Mutating a minibinder against an Actinomycetes DNA-binding protein

The binder covers a patch of its target, a DNA-binding protein from Actinomycetes, that is built mostly of loops, with a short helical turn and parts of neighboring strands. Aromatic rings lie there among charged side chains and accessible backbone. All structures and binding effects described here are inferred by computation, and none is measured.

Target sequence, possibly one domain of the protein: MAYGTVKFFKPEKGWGAITSPDLPAGCDVWVHFSAIEMDGFRVLEAGDQVEFDYEAAQQDSFRFRVTRVRKV

Starting binder, 74 residues: DLNEELKNEVINLYKAFAKEFGIDKVEEFERKATSASIAAQYMYQDLDEKRKIDPRADKYYEELEKIVEKIAQQ

The two are predicted to dock like this:
């Protein structure tokens, strides 16, 4: 379990990036709306504080992907 | 193509859901469903409401989750 800040989220594409001190330096984590724990439209906004789980993955230029995330 | 195919999978699932639940906004849904991701989001909106009061919605939620996993792999 890690904590971070949403860097950006593209609602039209359904994905974005989270930055976190719990990740290796220079690494952000890729997040798809499918991993967001909320009702209704699953979106994040830049600056949102989040709690998340992640795994090593190859997704575009990212080396990590979110497996579960919620706003805190 | 793949995004269009997945969008159509969501629309078809929504049509079955709407038929079972008596929802008459399929035309509106199709107009708003401009991509696979957006279609899935609008369907989640309706499903999250219905799941609170009707367990019959659970199967449509499970099927949508499968399509969304494919969308996320793009």
């Amino acid at each position: 379990m890690a904590y971070g800040t949403v860097k950006f989220f593209k609602p039209e594409k359904g994905w974005g990036a989270i930055t976190s001190p719990d990740l290796p330096a220079g690494c952000d984590v890729w997040v798809h709306f499918s991993a967001i724990e909320m009702d209704g439209f699953r979106v994040l906004e830049a600056g949102d504080q989040v709690e998340f789980d992640y795994e090593a993955a190859q997704q575009d230029s990212f080396r990590f992907r979110v497996t579960r995330v919620r706003k805190v | 193509d793949l995004n269009e195919e997945l969008k159509n999978e969501v629309i078809n699932l929504y049509k079955a859901f709407a038929k079972e639940f008596g929802i008459d906004k399929v035309e509106e849904f199709e107009r708003k469903a401009t991509s696979a991701s957006i279609a899935a989001q609008y369907m989640y909106q309706d499903l999250d409401e219905k799941r609170k009061i009707d367990p019959r919605a659970d199967k449509y939620y499970e099927e949508l989750e499968k399509i969304v996993e494919k969308i996320a792999q793009q």

The binder meets the target with helices 3 and 4. Helix 3 lies across target F33, F41 and R42, while helix 4 reaches target H32, F33, S34 and R42. Each mutant is made from the best design so far, called the template, and is compared with it.

Mutant 1. With A40I and Q41Y, predicted engagement of the target wanes sharply. In helix 3 of the template, A40 rests against target F33, while Q41 touches target F33, F41 and R42 and hydrogen-bonds to the R42 backbone. The mutant cannot be placed reliably on the target. Added bulk near F33 is a plausible cause, though either mutation could be responsible.

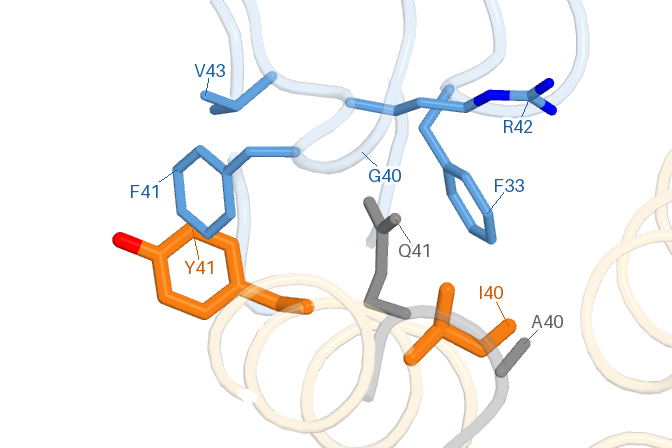
Binder mutations Q41Y and A40I near target F33, F41 and R42, with old side chains gray, new ones orange and target residues blue. Each close-up shows one of several predicted models, with close polar atoms joined by dashes; only those that persist from model to model count as bonds in the text.

Mutant 2. Of the template and the I38R/Q41A mutant, the better predicted binder is the template, by far. Binder I38, in helix 3, only grazes target P11, E12 and F41, and no dependable complex emerges to show where arginine goes. Alanine cannot supply the side-chain hydrogen bond of binder Q41, which may explain part of the loss.

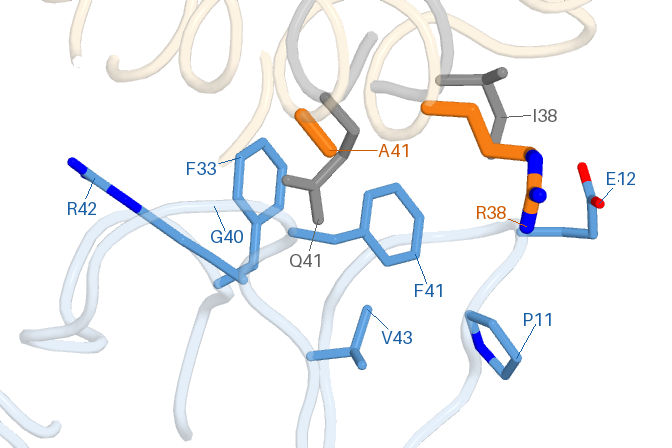
Binder mutations Q41A and I38R, with target P11, E12, F33, F41 and R42.

Mutant 3. Modeling suggests that I38V with A72L loosens binding relative to the template. Valine shortens a binder side chain that has little contact to begin with, while leucine enlarges the helix 4 residue lying against target H32. The mutant's position is uncertain, so crowding at H32 is only a possibility.

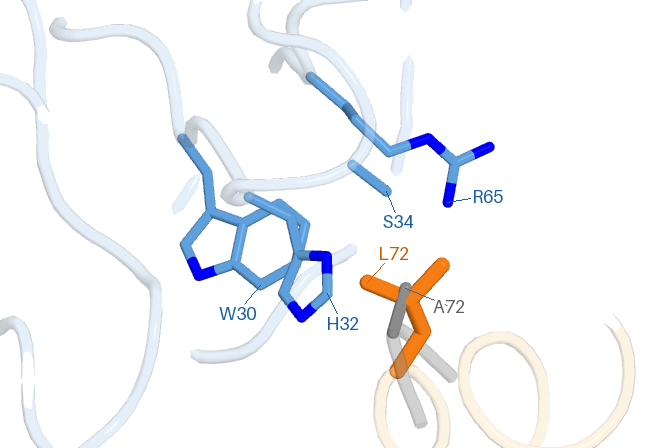
Binder mutation A72L beside target W30, H32 and S34.

Mutant 4. With Q41W alone, computed engagement falls steeply, and no trustworthy bound arrangement is found. The template's glutamine fits among target F33, F41 and R42 while reaching the R42 backbone. A large, rigid indole probably cannot do both, however well it might otherwise suit two phenylalanines.

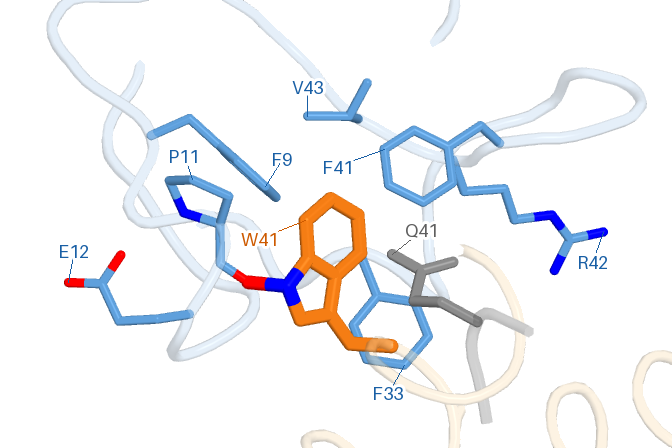
Binder mutation Q41W among target F9, F33, F41 and R42.

Mutant 5. Between the template and the Y61Q mutant, neither is clearly the better predicted binder. Binder Y61, in helix 4, hydrogen-bonds to target R42, whereas the shorter glutamine keeps no lasting contact with the target. That bond appears dispensable, perhaps because water replaces it easily. The template keeps Y61.

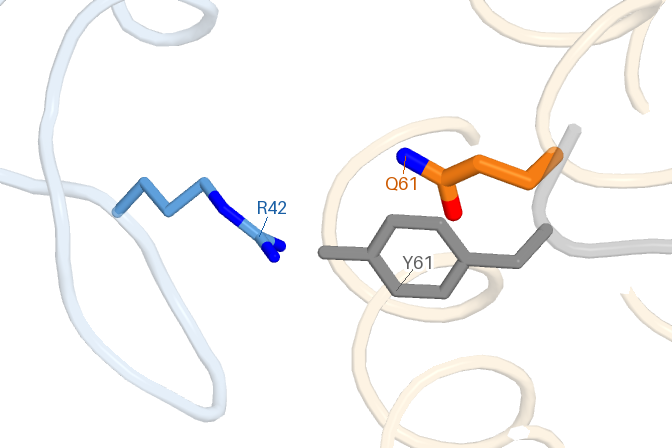
Binder mutation Y61Q and target R42.

Mutant 6. The model suggests that S37V with Q41S weakens binding. In helix 3 of the template, S37 hydrogen-bonds to the backbone of target K13 and touches target F33. Valine lacks that hydroxyl, and serine at binder position 41 may be too short to reach the target R42 backbone. The mutant's contacts are unresolved, and the two effects cannot be separated.

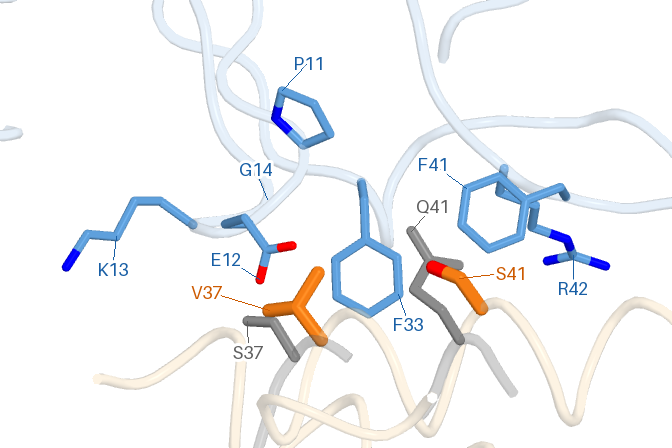
Binder mutations Q41S and S37V, with target K13, G14, F33, F41 and R42.

Mutant 7. With A72K, predicted engagement wanes. The binder's alanine sits against target H32, but the lysine mutant yields no reliable complex. As with leucine in mutant 3, a longer side chain may fit poorly here, and this one also brings a charge that needs solvating.

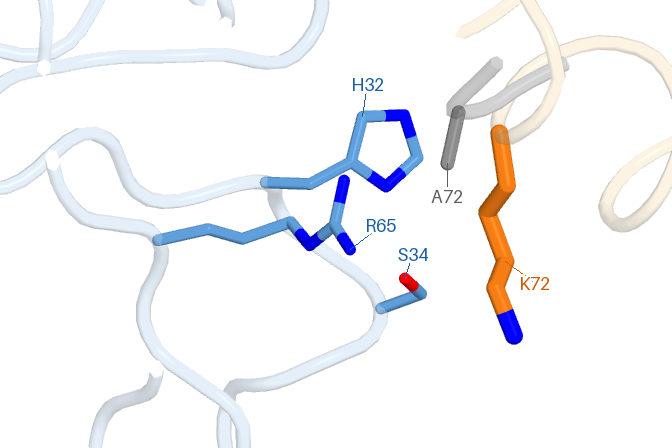
Binder mutation A72K near target H32, S34 and R65.

Mutant 8. Of the template and the D48Y/V68W mutant, the template is expected to bind far better. Binder D48, in helix 3, forms a salt bridge with target R42 and a hydrogen bond to the target G40 backbone, although it lies against the like-charged target D39. Binder V68, in helix 4, meets target F33 and S34. The mutant has no well-defined placement; lost polar contacts and oversized rings are both possible causes. The starting design is still the template.

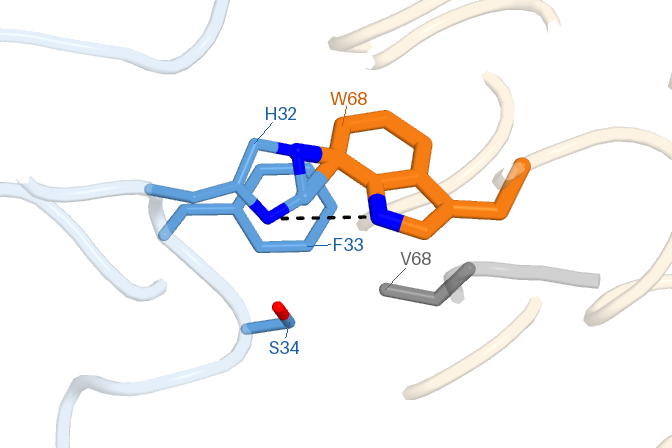
Binder mutation V68W beside target H32, F33 and S34.

Mutant 9. The modeled complex suggests that Q41N with I71M tightens binding greatly. Asparagine, one methylene shorter than glutamine, keeps the contacts with target F33, F41 and R42, including the backbone hydrogen bond. In helix 4, binder I71 only brushed target H32, whereas the flexible methionine settles against target F33. Binder loop residues T34 and S35 also gain hydrogen bonds to target E12. A compact amide and fuller coverage of F33 may together seat the binder better, but neither mutation is tested alone. Both enter the template.

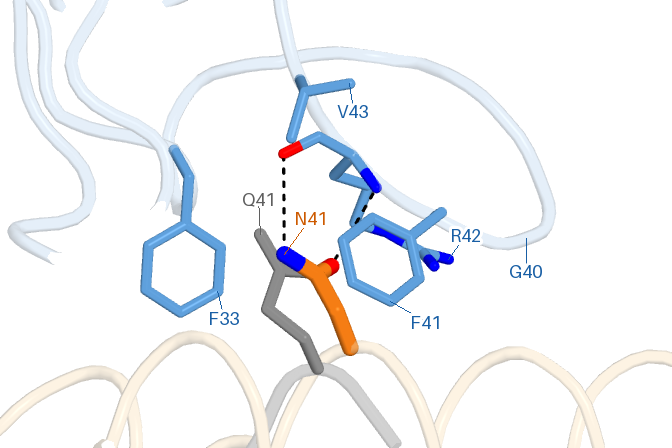
Binder mutation Q41N among target F33, F41 and R42.

Mutant 10. With S37V and Y42L, predicted engagement intensifies. In the current template, S37 hydrogen-bonds to the backbone of target P11 and E12 and touches target F33. Valine gives up those bonds and packs against target K13, G14 and F33. Leucine, further along helix 3, retains the tyrosine's contact with target F41. Added nonpolar packing may outweigh the lost bonds, although the credit belongs to the pair. S37V also appeared in mutant 6, which suggests that Q41S or the earlier background mattered there. Both mutations are carried forward.

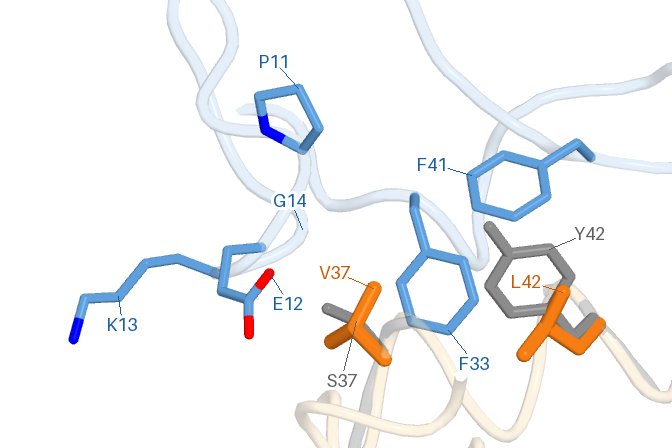
Binder mutations S37V and Y42L, with target K13, G14, F33 and F41.

Mutant 11. Between the template and the A72T mutant, the computed advantage lies heavily with the template. Threonine touches target H32 just as alanine does, so the contacts do not explain the loss. Its beta-branched shape may suit this helical position poorly.

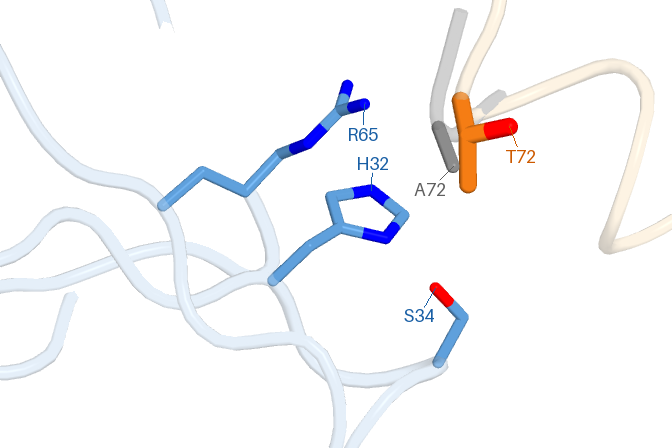
Binder mutation A72T near target H32, S34 and R65.

Mutant 12. Modeling suggests that N41H loosens binding severely. The template's asparagine lies among target F33, F41 and R42 and bonds to the R42 backbone, while the histidine mutant finds no convincing fit. Histidine can also form hydrogen bonds, so the size and geometry of the amide seem to matter beyond polarity alone.

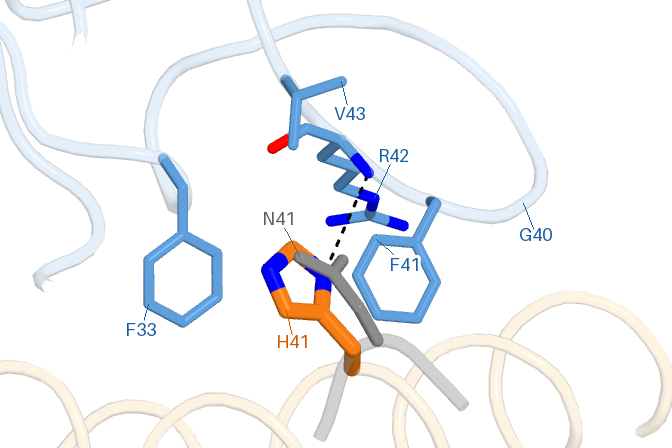
Binder mutation N41H among target F33, F41 and R42.

Mutant 13. With A40F and V68Q, expected engagement drops sharply. Binder A40 and V68 both offer nonpolar surface to target F33, and V68 also meets target S34. The new contacts cannot be assigned with confidence. Phenylalanine may overfill the space, glutamine may be too polar for it, or both.

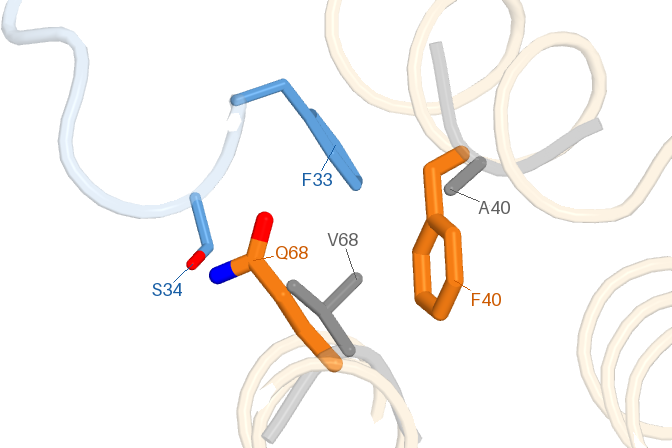
Binder mutations V68Q and A40F beside target F33 and S34.

Mutant 14. Of the template and the A40V/V68S mutant, the template is much the better predicted binder. Valine at binder position 40 still contacts target F33, but serine at 68 loses that ring and only skims target H32 and S34. Elsewhere, binder S35 loses its bond to the target E12 backbone, and binder L42 leaves target F41. These distant losses suggest that the pair shifts how the binder sits.

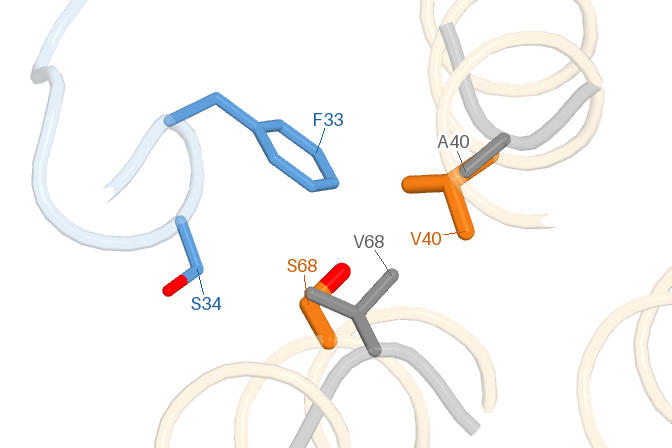
Binder mutations V68S and A40V beside target F33 and S34.

Mutant 15. The modeled complex suggests that Y44K tightens binding. The tyrosine, in helix 3, lies against target R42 and hydrogen-bonds to it. Lysine runs along target G40 and R42 and hydrogen-bonds to the backbone of target M38 and G40. Backbone carbonyls are good partners for its ammonium group, which apparently offsets the nearby positive charge of R42. Binder D48 also stops pressing against target D39. K44 joins the template.

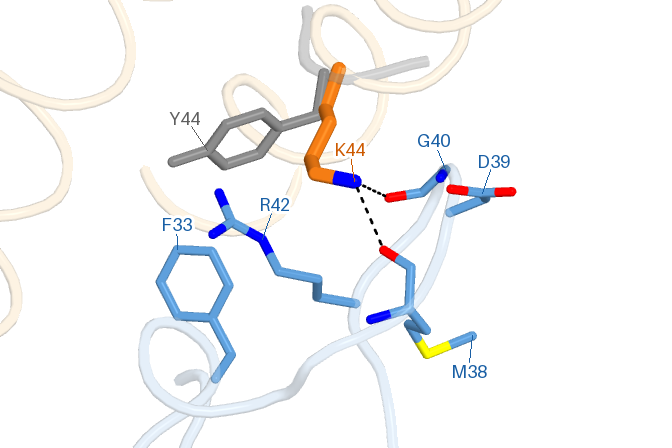
Binder mutation Y44K, with target M38, D39, G40 and R42.

Mutant 16. With A72Q, predicted engagement declines. Glutamine keeps the alanine's contact with target H32 and adds packing and a hydrogen bond to target S34, so the contacts alone do not account for the result. Accommodating a longer, flexible side chain may cost more than it returns. The template keeps A72.

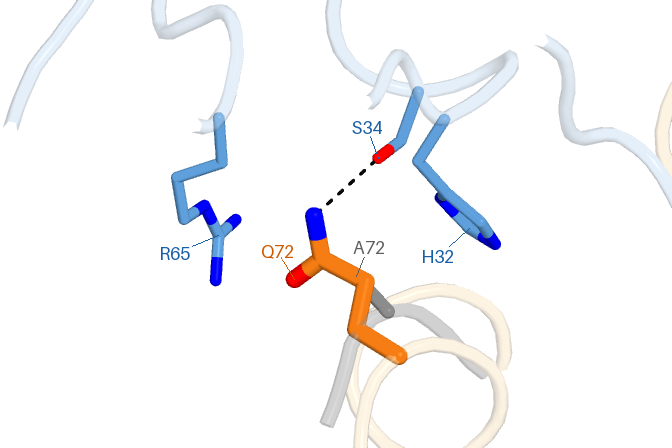
Binder mutation A72Q near target H32, S34 and R65.

The best design overall is mutant 15, which carries S37V, Q41N, Y42L, Y44K and I71M. It is predicted to bind far better than the start, and its interface is modeled with confidence.

Final binder sequence: DLNEELKNEVINLYKAFAKEFGIDKVEEFERKATSAVIAANLMKQDLDEKRKIDPRADKYYEELEKIVEKMAQQ

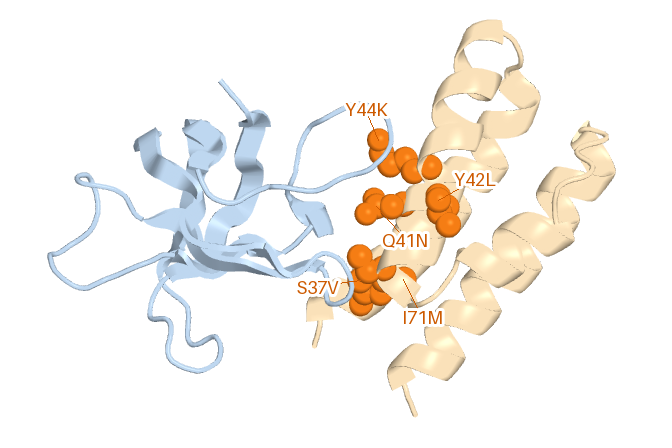
The whole final complex, with the target pale blue, the binder pale orange and the side chains that differ from the start as orange spheres.

The predictions favor a binder that surrounds target F33 with small or medium nonpolar side chains, here V37, A40, V68 and M71, while binder I38, L42 and Q45 cover target F41. Between the two rings, they favor an amide at binder position 41 that bonds to the target R42 backbone, with asparagine in the best design. Every mutant lacking that amide is predicted to bind more weakly.

Around this core, the favored design pairs polar groups with the target's loops. Binder T34 and S35 bond to target E12, binder K44 reaches the backbone of target M38 and G40, and binder E65 forms a salt bridge with target R42. The hydrogen bond from binder Y61 appears to matter little.

The predictions argue against rings at binder position 41, and they prefer alanine at 72 to every replacement tried, even one that adds contacts. They also disfavor enlarging binder A40 or making V68 bulky or polar, although that evidence comes only from paired mutations.